A minibinder for the glycine cleavage system H protein

A tryptophan on a β-strand, its broad indole ring next in sequence to a tyrosine, is the most distinctive residue of this binding site. The target is the glycine cleavage system H protein from Metamycoplasmataceae, and the binder is a helical protein of 89 residues. None of these binders has been made or assayed; structures and binding effects alike are predictions.

Target sequence: MKKFANYLIVEKENNDYIVSMSPELQDDIGSVWYLKLHEEKSDVSAGEVIIDLEASKTIASIKVPLSGKIIEWNKEAVETPKDLSSASRDKNWLVKMTNVDPKEFENLEDY

Starting binder: SRERRRVKELIEAIKEYKLEGDASGAIEFFEGEDREILEEAVKKVRKKGMDKKRVKNLLEVAEDEKDILSLADLRRMFLTMVVVMAEDN

The starting binder meets the target with helices 4 and 5. Binder N57, L58, V61 and M81 gather around target W33, while binder K53 and R54 form salt bridges with target E79 and E54, respectively. In the target's loops, S31 is hydrogen-bonded to binder E65, and S56 is contacted by binder R76 and M77.

Each step makes one replacement in the baseline, meaning the best binder so far. The replaced residue is always the binder's.

Step 1. V84M lengthens a helix 5 valine that only grazes target E54. Against the baseline, it is predicted to make a far better binder, and it is carried forward. The methionine rests against E54, and binder R76 gains contact with target K57, although hydrogen bonds from binder R54 to target Y34 and from binder N57 to the target W33 backbone disappear. The longer side chain probably fills space that valine covers poorly.

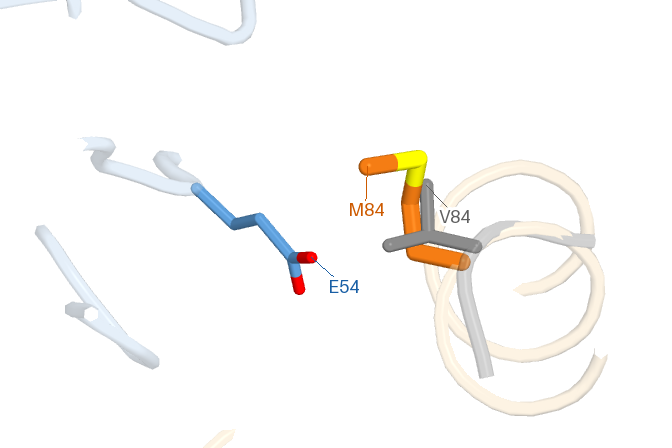
V84M beside target E54, with the old side chain in gray, the new one in orange and the target in blue. Only one of the repeated predictions is pictured each time, with dashes for its possible hydrogen bonds; the description keeps to bonds found in a majority of the models.

Step 2. T80W puts a large aromatic ring on helix 5, where threonine brushes target I59. Set against the baseline, the variant's modelled binding is inferior, and T80 stays. The tryptophan lies against target K57, T58 and I59, while binder R76 loses its contact with K57. The ring may crowd the arginine aside, a reminder that added contacts need not improve an interface.

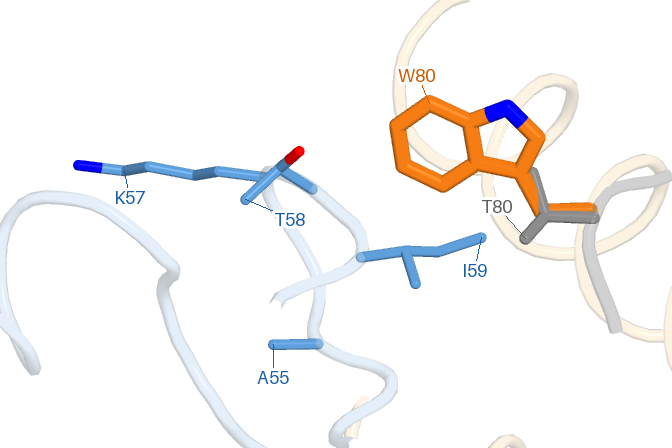
T80W with target A55, K57, T58 and I59.

Step 3. N57M replaces a helix 4 asparagine nestled against target W33 and P81. The computed verdict is a large loss, so N57 remains. Methionine keeps the P81 contact but leaves W33; binder V61 also comes away from target S31, and binder D64 forms a salt bridge with target K82. Changes this far along the helix suggest that the longer side chain shifts how it sits.

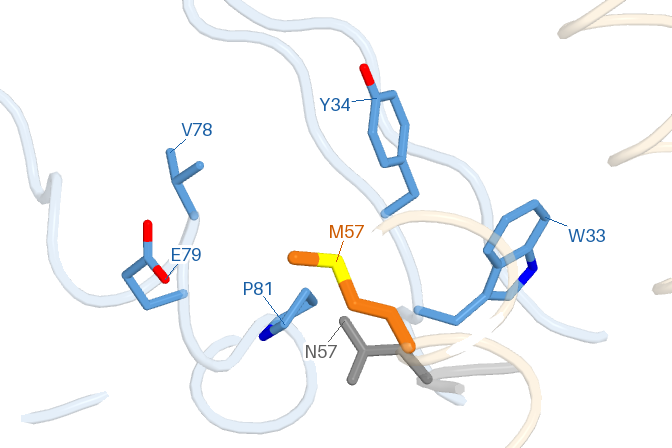
N57M with target W33, Y34, V78, E79 and P81.

Step 4. G25E adds an acidic side chain to helix 2, at a glycine with no lasting target contact. As a result, predicted affinity is neither appreciably gained nor lost, and the baseline stands. The glutamate finds no partner either, presumably because it lies too far from the target.

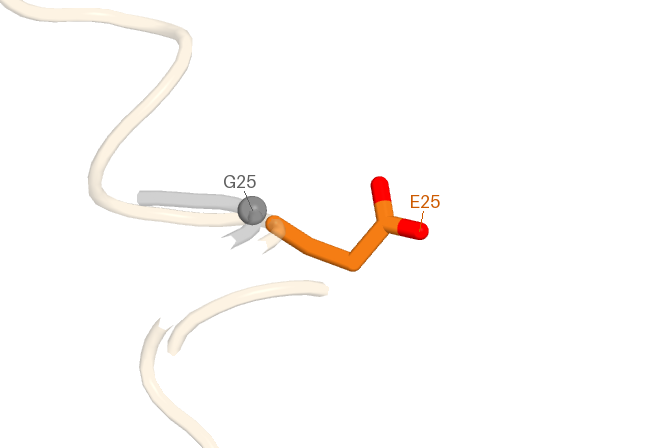
G25E, with no target residue near enough to draw.

Step 5. N57K places a long, positively charged side chain where asparagine meets target W33 and P81. Edited this way, the binder is expected to bind far less strongly, and the replacement is dropped. No reliable bound arrangement emerges, so there are no new contacts to interpret. Lysine may be too long for this spot, and partly burying its charge could add to the cost.

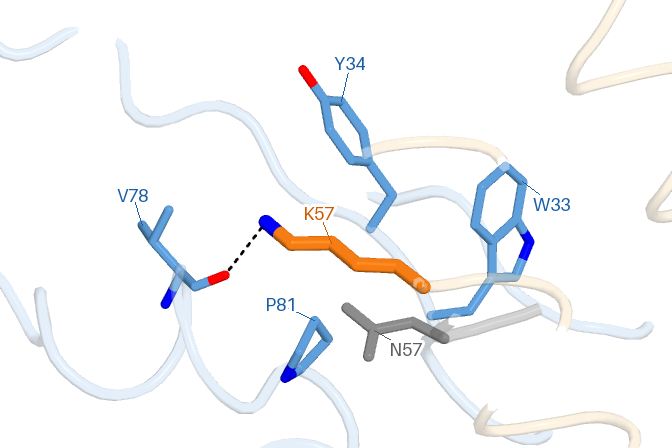
N57K with target W33, Y34, V78 and P81.

Step 6. K8E reverses the charge of a helix 1 lysine that has no regular partner on the target. Compared with the baseline, the variant shows essentially no change in predicted affinity and is not kept. The glutamate also stays clear of the target, so the charge here probably matters little to the interface.

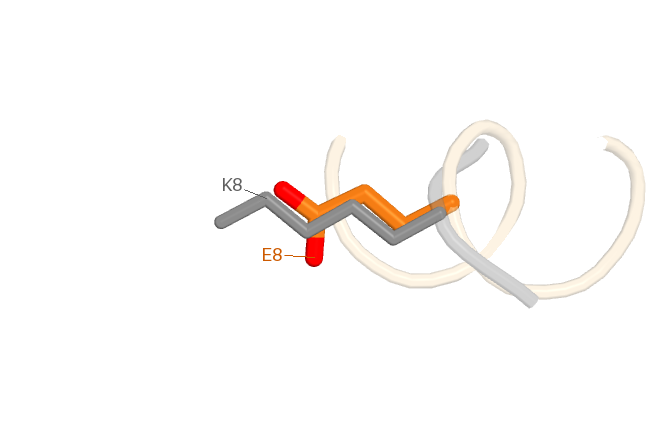
K8E, with no target residue within drawing distance.

Step 7. V61A trims a helix 4 valine that, in this baseline, leans on target S31. The replacement is predicted to leave a far poorer binder, so valine is retained. Alanine hardly reaches S31, and a new hydrogen bond from binder E65 to target S56 does not compensate. Valine's branched, nonpolar bulk likely provides a fit that a lone methyl group cannot.

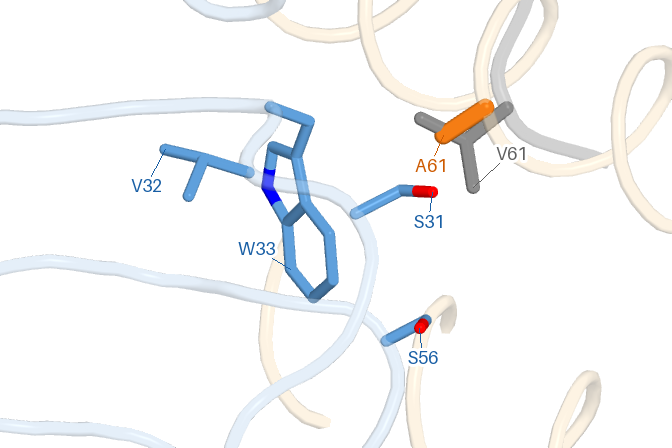
V61A with target S31, V32, W33 and S56.

Step 8. M50R introduces a positive charge at a loop methionine that makes no consistent contact with the target. The variant's computed binding is practically indistinguishable from that of the baseline, which stays. Arginine does not engage the target either, and probably faces solvent.

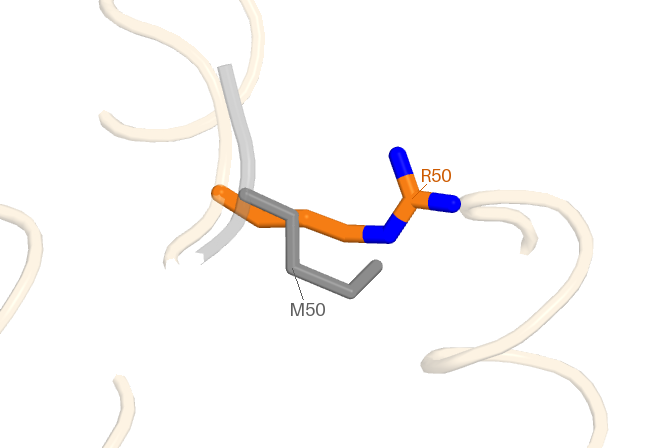
M50R, with no target residue close enough to show.

Step 9. N57V swaps the asparagine beside target W33 and P81 for a nonpolar residue of similar size. The predicted verdict is a heavy loss, and the baseline is unchanged. The complex cannot be modelled with confidence. Since valine is short, excess length cannot explain all the results at this position; asparagine's particular combination of shape and neutral polarity seems to matter.

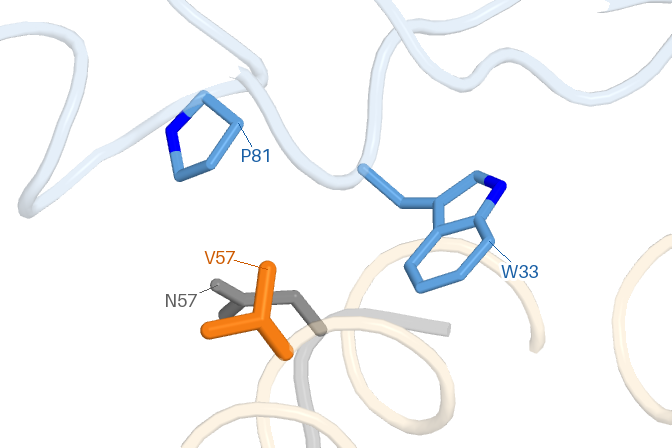
N57V with target W33 and P81.

Step 10. D88P replaces a loop aspartate near the binder's C-terminus that skims target Y34. Modelled affinity neither rises nor falls to any real degree, and D88 is kept. Proline has no persistent target contact, though binder R54 regains its hydrogen bond to Y34. That bond is also lost without evident harm in step 1, so it may be worth little.

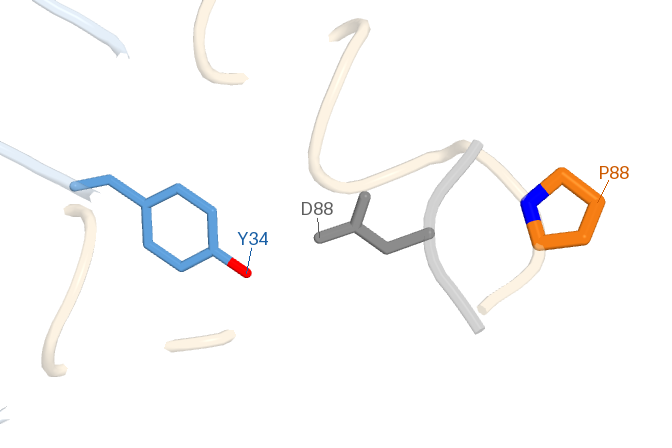
D88P with target Y34.

Step 11. D34E lengthens a helix 3 aspartate that lies outside the interface. With this replacement, the binder is expected to bind about as strongly as before, and the baseline holds. Glutamate keeps the same charge and remains away from the target, which likely explains the result.

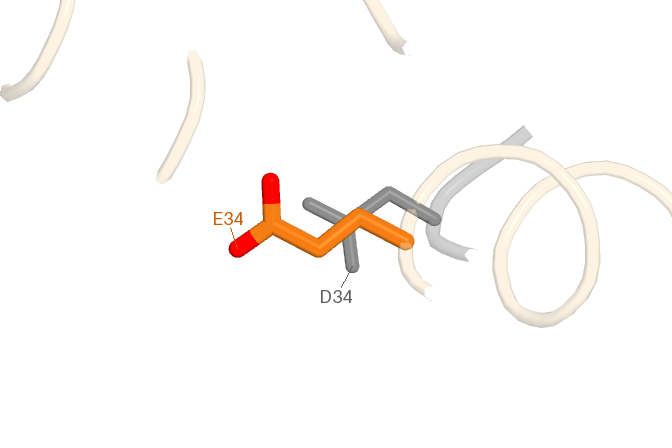
D34E in the binder, with no target residue near enough to appear.

Step 12. M77E puts a carboxylate on helix 5, where methionine lies against target W33 and S56. In comparison with the baseline, the variant shows a large loss of predicted affinity and is discarded. Its placement on the target is too uncertain to read contacts from. A plausible reason is that glutamate must shed water to sit beside the indole, while offering less nonpolar surface than methionine.

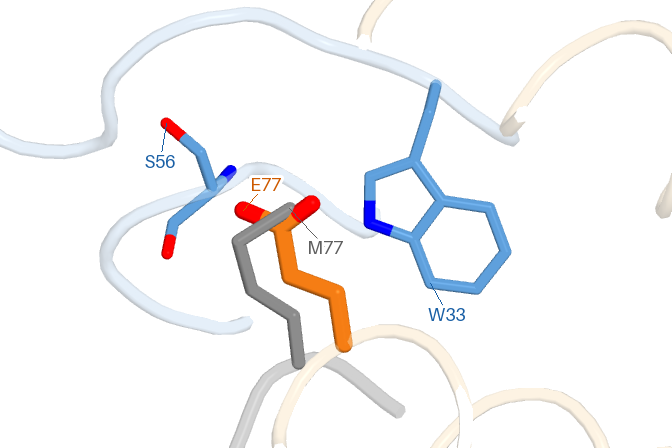
M77E with target W33 and S56.

Step 13. L58F exchanges a helix 4 leucine that touches target W33 for an aromatic residue. Against the baseline, it is predicted to give a better binder, and it joins M84 in the new baseline. Phenylalanine contacts the same tryptophan, while binder R76 stops resting on target K57. The broad, flat ring probably complements the indole better than leucine does.

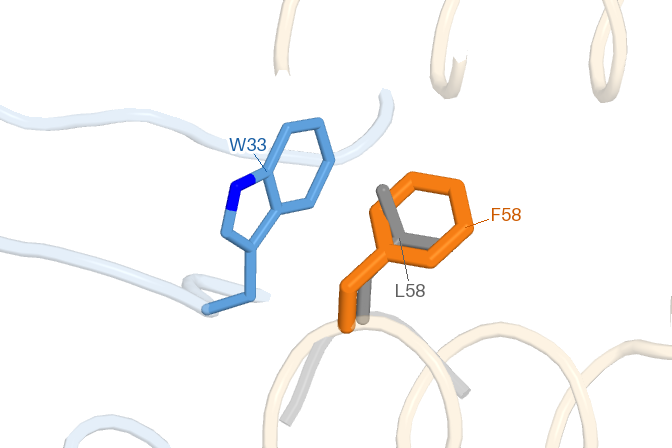
L58F with target W33.

Step 14. M84R brings a positive charge to the helix 5 position where methionine meets target E54. Set beside the baseline, the variant is about equal in computed binding, so M84 stays. Arginine keeps the contact with E54, forms a salt bridge to it and reaches target I59. The cost of desolvating the charges may cancel these additions, leaving the length that both side chains share as the useful feature.

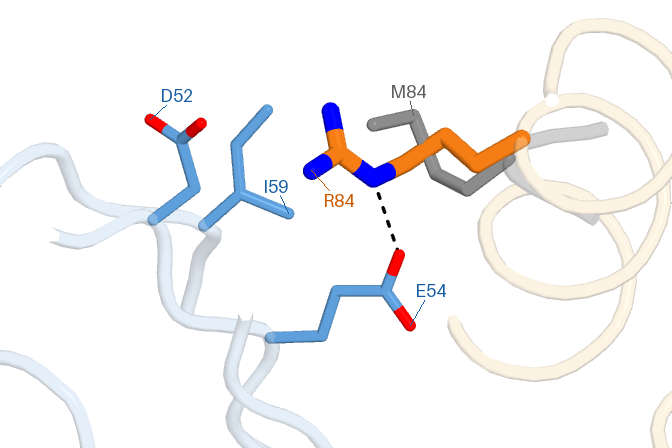
M84R with target D52, E54 and I59.

Step 15. R76A cuts back the helix 5 arginine that donates a hydrogen bond to the backbone of target S56. The modelled verdict is a loss, and R76 remains. Alanine has no stable contact with the target. Arginine's reach and hydrogen-bonding tip apparently help tether the binder to this target loop.

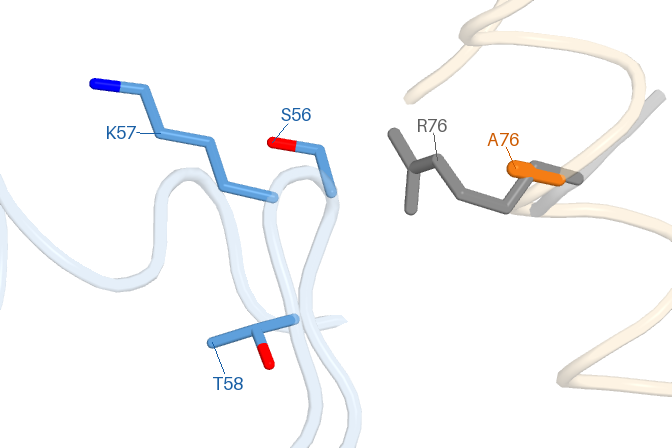
R76A with target S56, K57 and T58.

Step 16. M84V restores the original valine in place of the methionine lying on target E54, now with binder F58 present. As a result, predicted affinity is lost, and methionine is retained. Valine also contacts E54 in this model, so the contacts alone do not explain the difference. The direction agrees with step 1, suggesting again that a long side chain fits better.

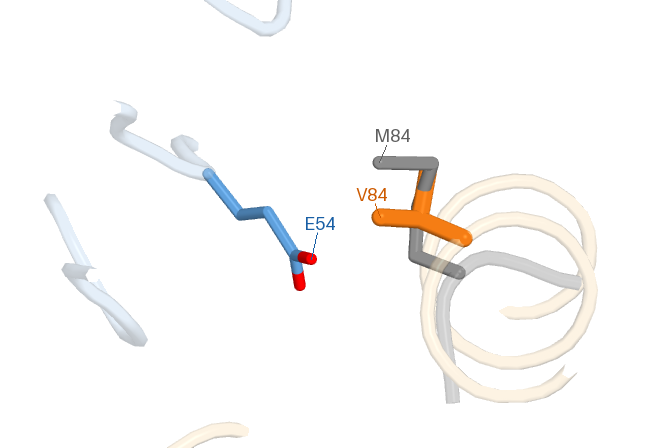
M84V with target E54.

Step 17. V61N puts a polar amide on helix 4, where valine now touches both S31 and W33 of the target. So edited, the binder is expected to bind much less strongly, and V61 stays. Asparagine hydrogen-bonds to target S31 and the backbone of target V32, but the W33 contact goes, as does the bond from binder E65 to S31. The new bonds probably just replace bonds to water, and do not repay the lost nonpolar packing.

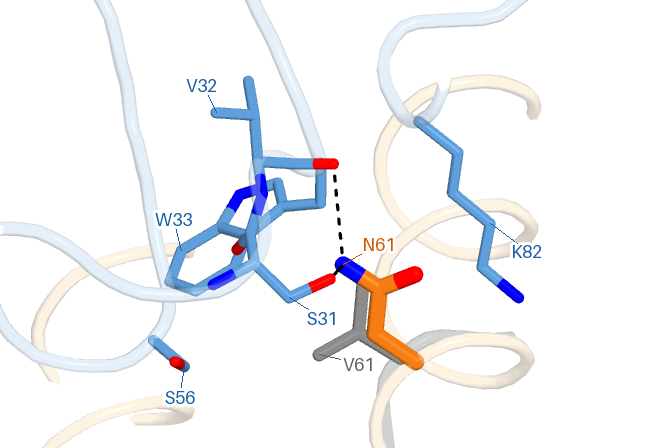
V61N with target S31, V32, W33, S56 and K82.

Step 18. F58Y adds a hydroxyl to the helix 4 phenylalanine that sits against target W33. Relative to the baseline, the variant shows a steep drop in computed affinity, and F58 is kept. Tyrosine still contacts W33, but binder R76 loses its hydrogen bond to the target S56 backbone. The hydroxyl may lack room or a polar partner, nudging the binder out of position.

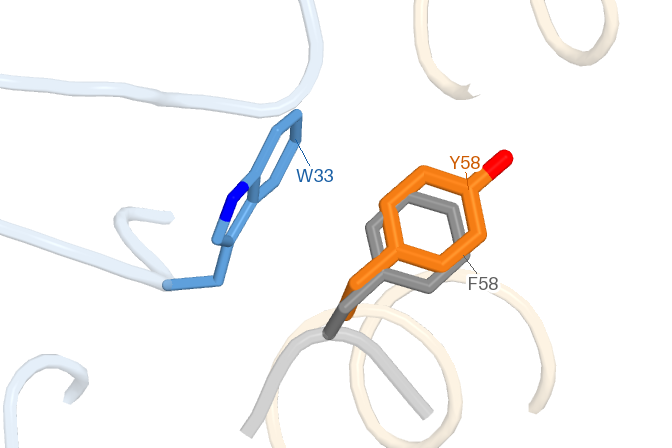
F58Y with target W33.

Step 19. D51G removes the side chain of a loop aspartate in glancing contact with target Y34. It is predicted to leave the binder much the same as the baseline, and is not adopted. Glycine makes no sustained contact, which suggests that the aspartate's light touch contributes little.

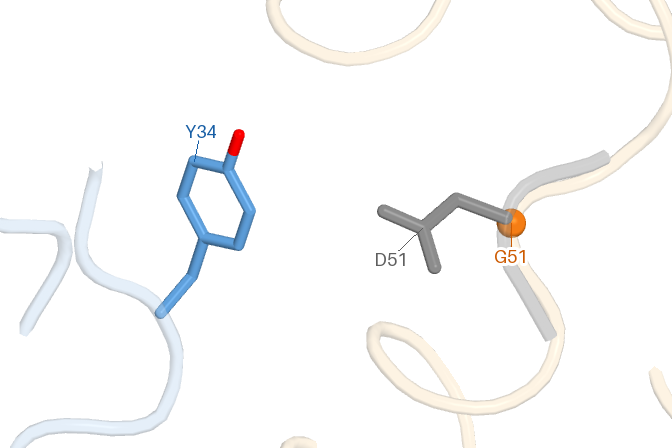
D51G with target Y34.

The best design overall is the one from step 13, carrying V84M and L58F. It is predicted to bind far better than the starting binder, and its interface is modelled with confidence.

Final binder: SRERRRVKELIEAIKEYKLEGDASGAIEFFEGEDREILEEAVKKVRKKGMDKKRVKNFLEVAEDEKDILSLADLRRMFLTMVVMMAEDN

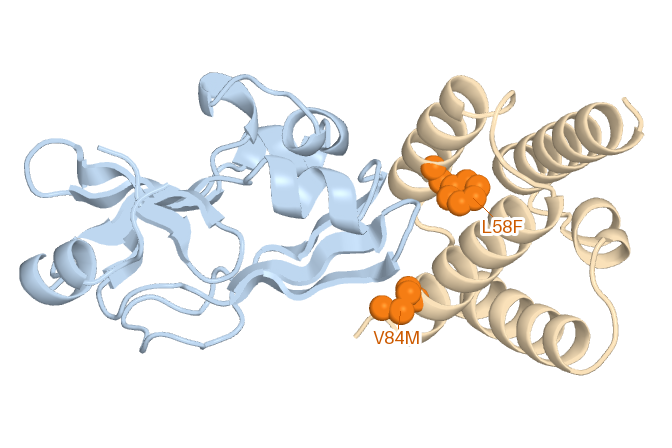
The final complex, with the target in pale blue, the binder in pale orange and the side chains changed by L58F and V84M as orange spheres.

The predictions favor a close, mostly nonpolar fit around target W33, built from binder N57, F58 and V61 on helix 4 and M77 and M81 on helix 5. Position 58 does best with an aromatic ring that has no hydroxyl, position 61 with valine's nonpolar bulk, and position 77 with methionine over an acid. Position 57 is the polar exception, preferring asparagine to methionine, lysine or valine. Beside this cluster, the models favor a long side chain at binder position 84, either methionine or arginine, against target E54, and an arginine at position 76 to reach the target S56 backbone. Binder K53, R54 and E65 supply polar contacts to target E79, E54 and S31, respectively, but like M81 they are never varied, so their needs remain untested.

The changes to avoid, according to these predictions, are adding charge or polarity around target W33, shrinking binder V61 or R76, and placing a ring as bulky as tryptophan at binder position 80. The replacements tried away from the interface or at its fringe make little difference, and a new hydrogen bond or salt bridge does not by itself signal better predicted binding.